The target is a VapC family toxin of a type II toxin-antitoxin system from Alphaproteobacteria: MSIAVLDSSAFLALVYGETGGEIVAERCRNGLMSTVNYSEVLTKQVERSQLGGAVTRYAKFLEIAIVDFDRELAEATAQLRRITRDRGLSFGDRACLALAIREKGYVLTADQAWKGLDVGCDIEMIR

The starting binder is a nanobody, numbered sequentially along its chain: QVQLQESGGGLVQPGGSLRLSCAASGTIFGIKPTGWYRQAPGKERELVASILSKSKKMYAESVEGRFTISRDNVKNTLYLQMNSLKPEDTAMYYCRDGPRDSWGQGTQVTVSS

The predicted pose of the binder on its target:
């Protein structure tokens, strides 16, 4: 099976019960998330109500592995700027994409900026 | 404005049952309560149960097998059926509207012999 790699928007949709979060819950068994995107999710929780460790519990329940952002991924993330520039993908978006490409997986995202993007892995919109 | 209203709490003996309800009032566009939390005096608020999808529900280990979360999508109401209640279940129970990051006032559940 191809491995799902979540950007922060997909995981937030799950944690906060937004439209498409149920697709994430169904599709992301044994999925991956970069520590960059994980930090973005935790930042949102700091800015909003604390959920009593819910972010960690959802990740554990779904067996999502949090993958360190190492030098190899940093270099790949930089290279992706060339082909993602016109869509305005952030550093965090490119970190997610770099991980998905390295792991031969696909990206789950809620962010419309990804729609139709041809970047070396499949991208699935959750809404 | 959307307000969440929890109800169904009360005083009950150990082994008893209660059914909590959480209704969203006001105009609602695509927002549903999906989780129950509780907070006992002197403790942090903790997740009790959450509906993740049609096929997946998550429960705290301490309540698994005794509590059942459900939702009526027509009434936009979240429920928590609590069976075999124990004194350690005593807490204020809250539901949450995640996208708006809002909580109700809670409903008190007290389990005492």
């Amino acid at each position: 099976m191809s491995i799902a790699v979540l950007d922060s928007s997909a995981f937030l949709a799950l944690v906060y019960g937004e439209t498409g979060g149920e697709i994430v819950a169904e599709r992301c068994r044994n999925g991956l998330m970069s520590t960059v995107n994980y930090s973005e999710v935790l930042t949102k929780q700091v800015e909003r109500s604390q959920l009593g460790g819910a972010v960690t519990r959802y990740a554990k329940f779904l067996e999502i592995a949090i993958v360190d952002f190492d030098r190899e991924l940093a270099e790949a993330t930089a290279q992706l700027r060339r082909i993602t520039r016109d869509r305005g993908l952030s550093f965090g978006d490119r970190a997610c994409l770099a991980l998905a490409i390295r792991e031969k997986g696909y990206v789950l995202t809620a962010d419309q900026a990804w729609k139709g993007l041809d970047v070396g892995c499949d991208i699935e919109m959750i809404r | 404005q959307v307000q969440l209203q929890e109800s169904g709490g009360g005083l009950v003996q150990p082994g008893g049952s209660l059914r909590l309800s959480c209704a969203a009032s006001g105009t609602i566009f695509g927002i549903k309560p999906t989780g129950w939390y509780r907070q006992a005096p002197g403790k942090e608020r903790e997740l009790v149960a959450s509906i993740l999808s049609k096929s997946k529900k998550m429960y705290a280990e301490s309540v698994e097998g005794r509590f059942t979360i459900s939702r009526d999508n027509v009434k936009n109401t979240l429920y928590l059926q609590m069976n075999s209640l124990k004194p350690e279940d005593t807490a204020m129970y809250y539901c949450r509207d995640g996208p708006r990051d809002s909580w109700g006032q809670g409903t008190q559940v007290t389990v005492s012999s």

All structures and shifts in binding described here are computed predictions, unconfirmed by measurement.

## Trial 1: CDR2 and CDR3

The S53K, R96K and G98K changes seem to hurt predicted binding badly. In the starting binder, Ser53 hydrogen-bonds to target Glu26, Arg96 rests against target Tyr16 and Leu51, and Gly98 grazes target Tyr16 and Arg48. The variant cannot be placed reliably, so its contacts are unknown. Lysine complements Glu26 in charge but may be too long to replace serine's short hydrogen bond. The starting nanobody remains the working design.

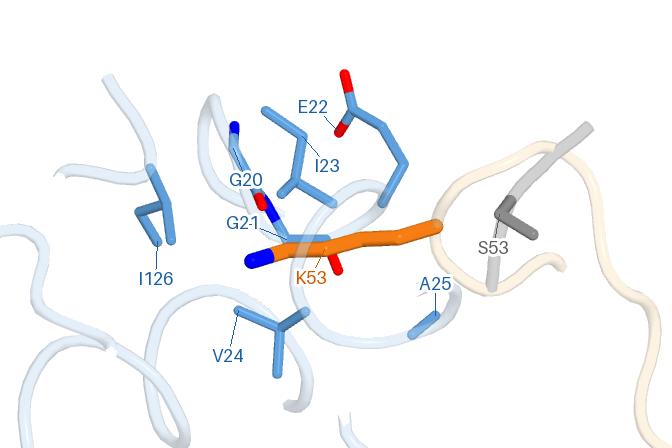
S53K is overlaid on the earlier pose near target Glu22 and Ala25, with the old side chain gray, the new one orange and target residues blue. Throughout, dashed lines are the polar contacts of just the one model drawn; some don't hold up in repeat predictions, and the text doesn't count them.

## Trial 2: CDR2

With S55T, K56I and M58F in place, predicted binding falls sharply. Binder Ser55 normally hydrogen-bonds to target Glu26, while Lys56 and Met58 cover a largely nonpolar patch formed by target Ala25, Tyr58, Phe61 and Leu62. The hydrophobic replacements yield no dependable complex, suggesting that shape matters here as well as polarity. None is kept.

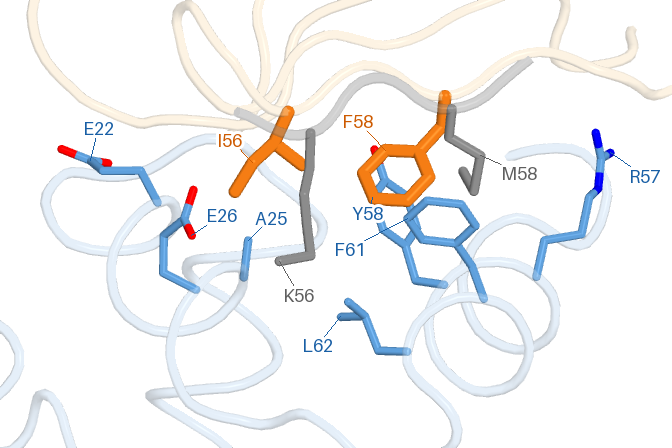
M58F and K56I are shown on the earlier pose beside target Ala25, Tyr58, Phe61 and Leu62.

## Trial 3: CDR1 and CDR3

The K32Y, P33G and P99E variant is expected to gain affinity. Binder Lys32 and Pro33 have no lasting contacts, whereas Tyr32 lies against target Glu22 and Gly33 brushes target Gly17. Binder Pro99 merely rests on Gly17, but Glu99 forms a main-chain hydrogen bond with it, plausibly because replacing proline supplies an amide NH.

Elsewhere, binder Lys56 and Arg96 gain hydrogen bonds to the target backbone at Ala25 and Tyr16, respectively. Binder Asp101 trades its bond to the backbone of target Ser49 for a salt bridge with target Arg48. Binder Ser50 loses its bond to target Tyr58, and Leu52 its contact with target Leu14. All three changes enter the working design, with their contributions unseparated.

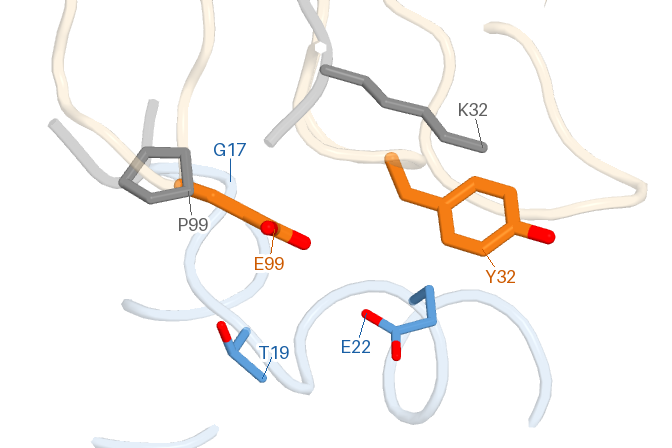
P99E and K32Y appear near target Gly17, Thr19 and Glu22, with the old binder laid onto the new pose.

## Trial 4: CDR1 and CDR2

The predicted effect of Y32E, K56L and K57W is a large decrease in binding. No clear arrangement emerges, but binder Glu32 could be repelled by target Glu22. Leucine also lacks the amine with which binder Lys56 probably bonds to the backbone of target Ala25, and tryptophan adds bulk where binder Lys57 only skims target Phe61. The working design stands.

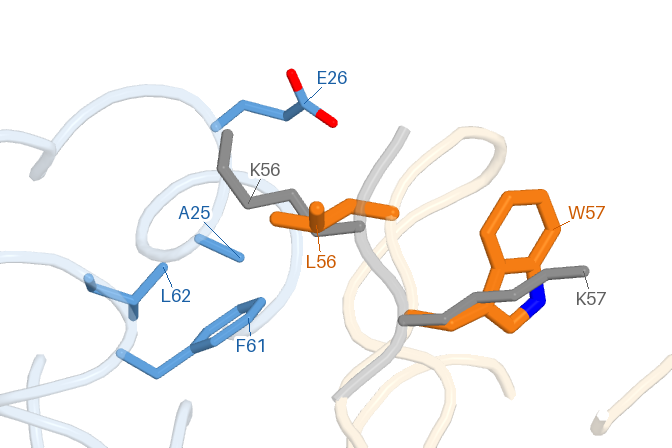
K56L and K57W are set on the earlier pose near target Ala25, Glu26, Phe61 and Leu62.

## Trial 5: CDR1 and CDR2

As a result of Y32F, L52F and Y59M, modelled affinity decreases steeply. Binder Leu52 sits against the rings of target Tyr58 and Phe61, where a rigid phenyl group may not fit. The binder also loses the hydroxyl of Tyr32, beside target Glu22, and the ring of Tyr59, which has no regular target partner. With the variant's placement uncertain, the cause stays open, and the changes are dropped.

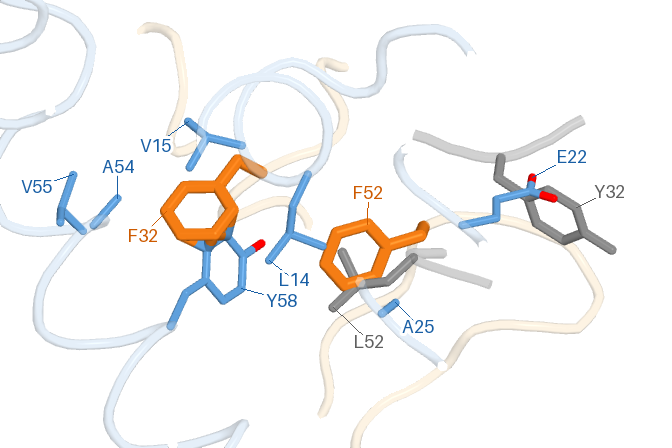
L52F and Y32F are shown with target Leu14, Glu22, Ala25 and Tyr58.

## Trial 6: CDR2 and CDR3

The L52F, R96T and D101I changes appear to weaken computed binding severely. Besides enlarging binder Leu52, they remove the Arg96 side chain that bonds to the backbone of target Tyr16 and the Asp101 charge that pairs with target Arg48. Threonine is probably too short for the first role, and isoleucine cannot fill the second. No trustworthy complex results, and the variant is set aside.

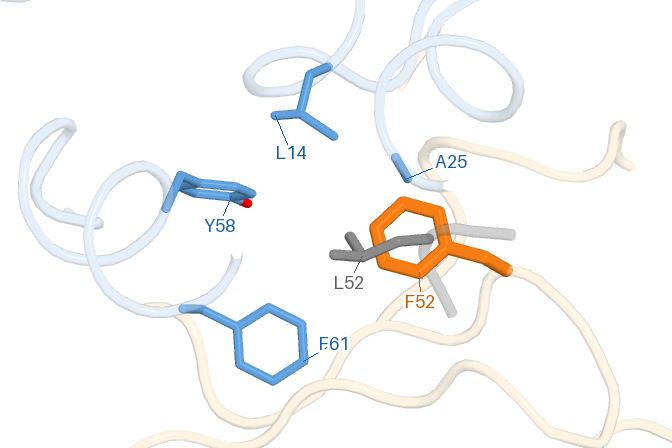
L52F is overlaid on the earlier pose among target Leu14, Ala25, Tyr58 and Phe61.

## Trial 7: CDR1 and CDR2

With G33T, K54H and K57Y in place, predicted binding drops far below that of the working design. Binder Gly33, Lys54 and Lys57 make only glancing contact with target Gly17, Glu26 and Phe61, respectively, and the variant has no settled position. These contacts do not explain the loss, though threonine might crowd or stiffen the loop at position 33. Nothing is carried forward.

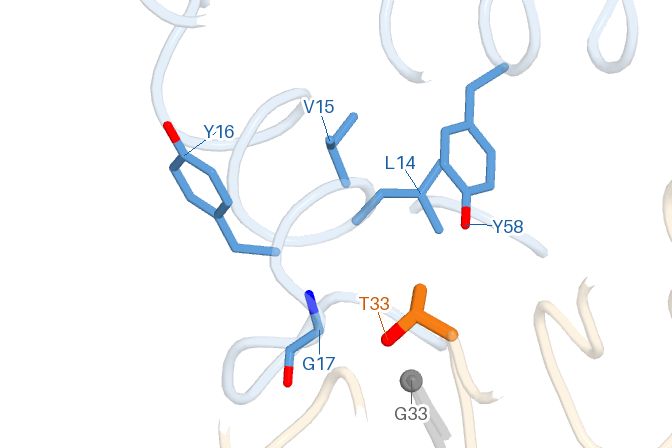
G33T is shown near target Val15, Tyr16, Gly17 and Tyr58.

## Trial 8: CDR1 and CDR2

The Y32F, L52M and S53N variant is expected to lose much of its affinity. Though conservative, the changes affect binder Tyr32 against target Glu22, Leu52 against target Tyr58 and Phe61, and Ser53 at its hydrogen bond with target Glu26. The new contacts cannot be assigned, but this region may tolerate little alteration in length or branching. The working design is retained.

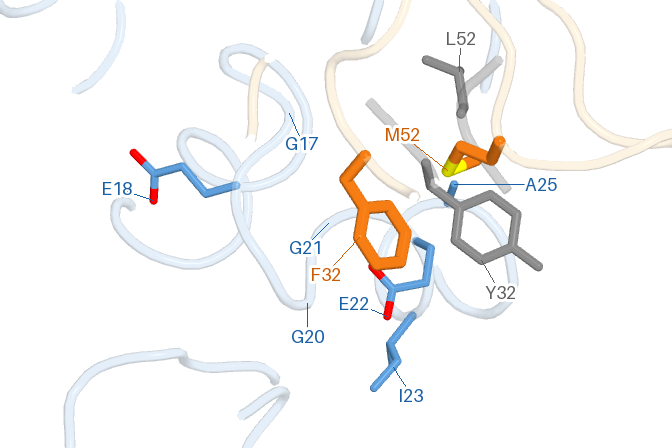
Y32F and L52M are drawn on the earlier pose near target Gly17, Glu22 and Ala25.

## Trial 9: CDR1 and CDR3

For Y32S, R96F and G98D, the prediction is a large decrease in binding. The binder gives up the Tyr32 ring on target Glu22, and a phenylalanine side chain cannot reproduce the bond from Arg96 to the backbone of target Tyr16. Binder Asp98 might also bring charge too close to the carbonyls of target Tyr16 and Gly17. The bound geometry is unresolved, and the changes are discarded.

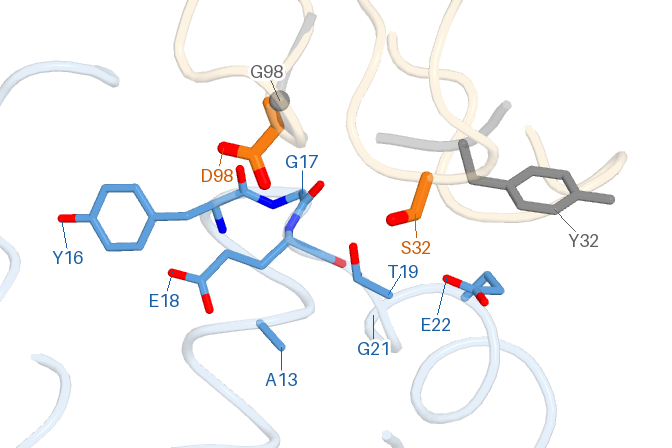
G98D and Y32S appear on the earlier pose beside target Tyr16, Gly17 and Glu22.

## Trial 10: CDR2

As a result of S55T, K57T and M58F, predicted affinity increases greatly. Binder Thr55 preserves serine's hydrogen bonds to target Glu26 and, with an added methyl group, also nestles against it. Binder Phe58 keeps methionine's contacts with target Tyr58 and Phe61 and extends to target Arg57, its flat ring apparently suiting this aromatic surface. Binder Thr57, like the lysine it replaces, only grazes target Phe61.

Binder Leu47 gains a main-chain hydrogen bond with target Gly52 and a contact with target Ala54, and Ser50 recovers its bond to target Tyr58. All three changes join the working design. Since S55T and M58F also occur in trial 2, K56I becomes the suspect there, although the backgrounds differ.

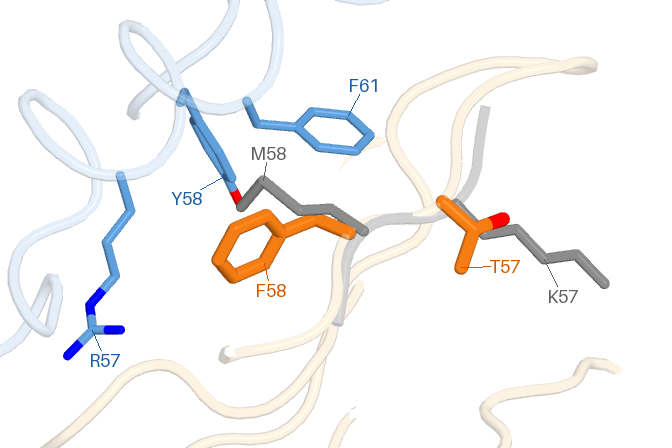
M58F and K57T are shown beside target Arg57, Tyr58 and Phe61.

## Trial 11: All three loops

The Y32R, L52F and R96Y changes seem to do great harm to predicted binding. Binder Arg32 could in principle pair with target Glu22, and removing binder Arg96 relieves its closeness to the like charge of target Arg48. However, arginine's bond to the backbone of target Tyr16 goes too, and phenylalanine may disturb the fit of binder Leu52 among target Leu14, Tyr58 and Phe61. The variant finds no convincing orientation and is dropped.

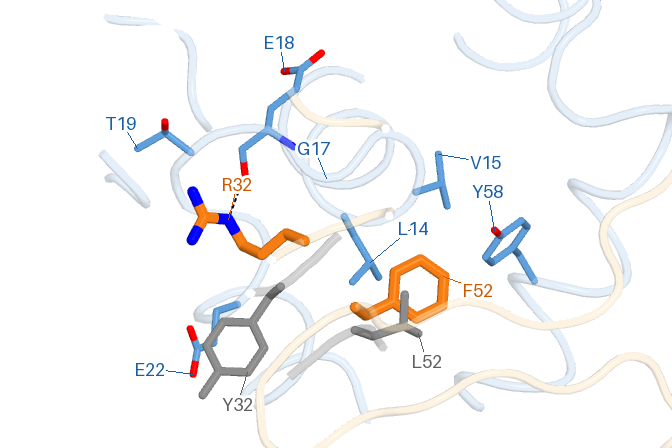
L52F and Y32R are shown with target Leu14, Glu18, Glu22 and Tyr58.

## Trial 12: CDR2 and CDR3

With S50R, S53T and E99A in place, modelled binding falls heavily. Each replaced residue hydrogen-bonds to the target: binder Ser50 to Tyr58, Ser53 to Glu26, and Glu99 to Gly17 and Thr19. Arginine may be too large for the first site, threonine's methyl may crowd the second, and alanine has no polar side chain for the third. No reliable structure distinguishes these possibilities, and the working design stays.

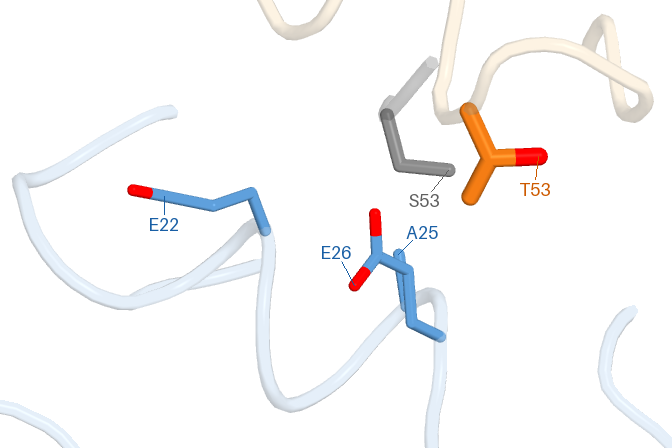
S53T is shown next to target Glu22, Ala25 and Glu26.

## Trial 13: All three loops

The Y32H, L52S and R96P variant is predicted to bind far more weakly. Its contacts are indeterminate, but binder Ser52 would probably leave target Leu14, Tyr58 and Phe61 poorly covered. Proline removes the reach of binder Arg96 toward target Tyr16 and may distort the base of CDR3, while His32 offers target Glu22 a smaller ring. The changes are not adopted.

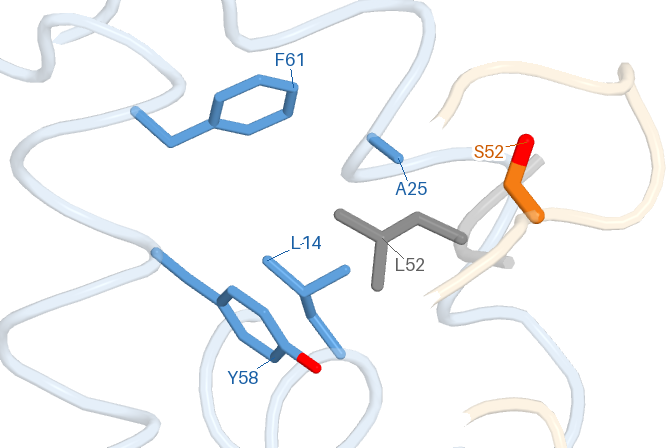
L52S is placed on the earlier pose among target Leu14, Ala25, Tyr58 and Phe61.

## Trial 14: CDR2 and CDR3

The computed effect of K56R, F58L and G98R is a large decrease in binding. Leucine removes the flat face that binder Phe58 presents to target Arg57, Tyr58 and Phe61. Arginine may be too bulky where binder Lys56 meets target Ala25 and Phe61, or where Gly98 skims target Tyr16 and Gly17. The variant cannot be positioned with any certainty and is left behind.

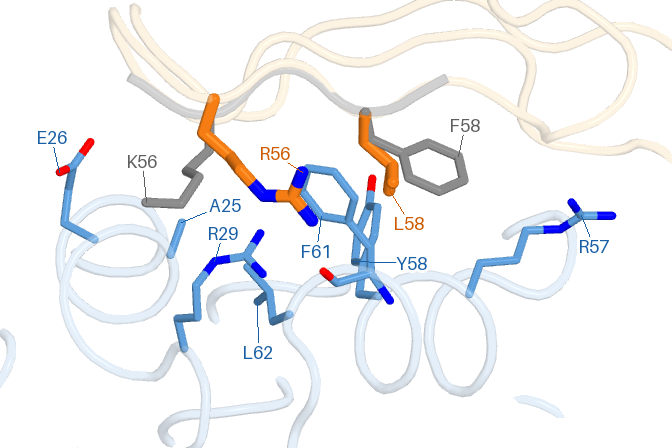
K56R and F58L are overlaid on the earlier pose near target Ala25, Arg57, Tyr58 and Phe61.

## Trial 15: CDR1 and CDR3

After Y32S, G98N and E99R, predicted affinity holds about level. Binder Ser32 still touches target Glu22. Binder Asn98 goes beyond glycine's faint contacts, bonding to the backbone of target Val15 and leaning on target Tyr16 and Leu51. Binder Arg99 rests on target Gly17 but lacks glutamate's hydrogen bonds.

Binder Ile31 now meets target Glu22, and Lys56 forms a salt bridge with target Glu26. Binder Arg96 loses both its bond to target Tyr16 and its unfavorable closeness to target Arg48, while the bridge from binder Asp101 to Arg48 breaks. Gains and losses appear to cancel, and the working design is unchanged.

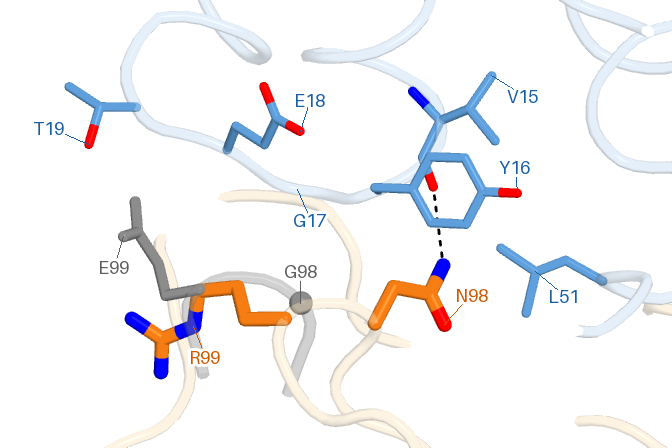
E99R and G98N are shown with target Val15, Tyr16, Gly17, Thr19 and Leu51.

## Trial 16: CDR1

The F29L, G30R and I31P changes seem to help predicted binding. None of the original residues touches the target consistently, nor do Leu29 and Pro31. Binder Arg30, however, forms a salt bridge with target Glu22 and a hydrogen bond to the backbone of target Gly17. Its long, positively charged side chain is the likeliest source of the gain, although its neighbors may help by shaping the loop. All three changes are kept.

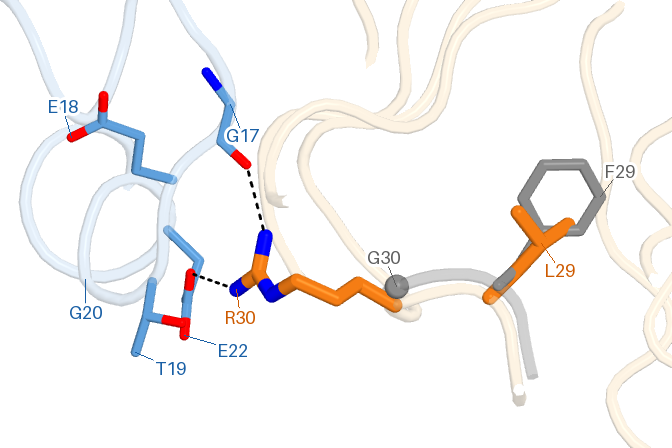
G30R and F29L are shown near target Gly17, Glu18 and Glu22.

## Trial 17: CDR2 and CDR3

With L52F, G98L and E99H in place, expected binding falls sharply. Histidine may not sustain the hydrogen bonds from binder Glu99 to target Thr19, and Leu98 adds bulk beside target Tyr16 and Gly17. Yet trial 15 tolerates other changes at both positions, so crowding of binder Phe52 against target Leu14, Tyr58 and Phe61 is a plausible, unisolated cause. The complex is poorly defined, and the changes are dropped.

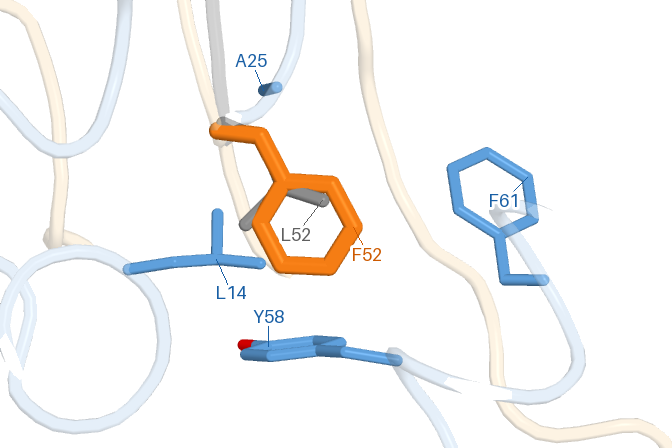
L52F is drawn on the earlier pose with target Leu14, Ala25, Tyr58 and Phe61.

## What the target favors

The best design combines K32Y, P33G and P99E from trial 3, S55T, K57T and M58F from trial 10, and F29L, G30R and I31P from trial 16. It is predicted to bind far better than the starting nanobody, through a confidently modelled interface.

Its sequence is: QVQLQESGGGLVQPGGSLRLSCAASGTILRPYGTGWYRQAPGKERELVASILSKTKTFYAESVEGRFTISRDNVKNTLYLQMNSLKPEDTAMYYCRDGERDSWGQGTQVTVSS

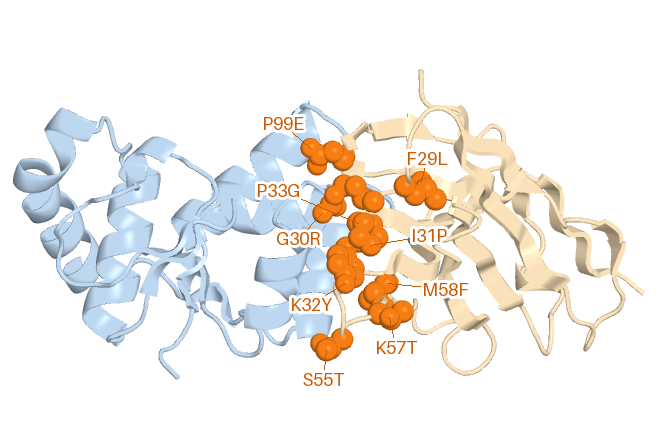
The final complex shows the target in pale blue and the binder in pale orange, with side chains that differ from the start as orange spheres.

The predictions favor a closely fitted hydrophobic center in CDR2: leucine at binder position 52 and phenylalanine at 58 against target Tyr58 and Phe61, with binder Lys56 along target Ala25 and Leu62. Small hydroxyl side chains suit the rim, where binder Ser50 bonds to target Tyr58, and Ser53 and Thr55 to target Glu26. The binder's framework residues Tyr37, Leu47 and Trp103 extend the contact around target Leu51 and Gly52.

The other loops are favored when they engage the target's exposed backbone and nearby polar groups. Binder Arg30 reaches target Gly17 and Glu22, Arg96 bonds to target Tyr16, and Glu99 to target Thr19, while Tyr32 lies on target Glu22. Binder positions 32, 98 and 99 allow some latitude, at least in combination.

The predictions argue against enlarging or shrinking binder Leu52, lengthening its interface serines, or replacing Lys56 or Arg96. Every variant that does so fares far worse, though always with other changes present, so these cautions are inferences from combined changes.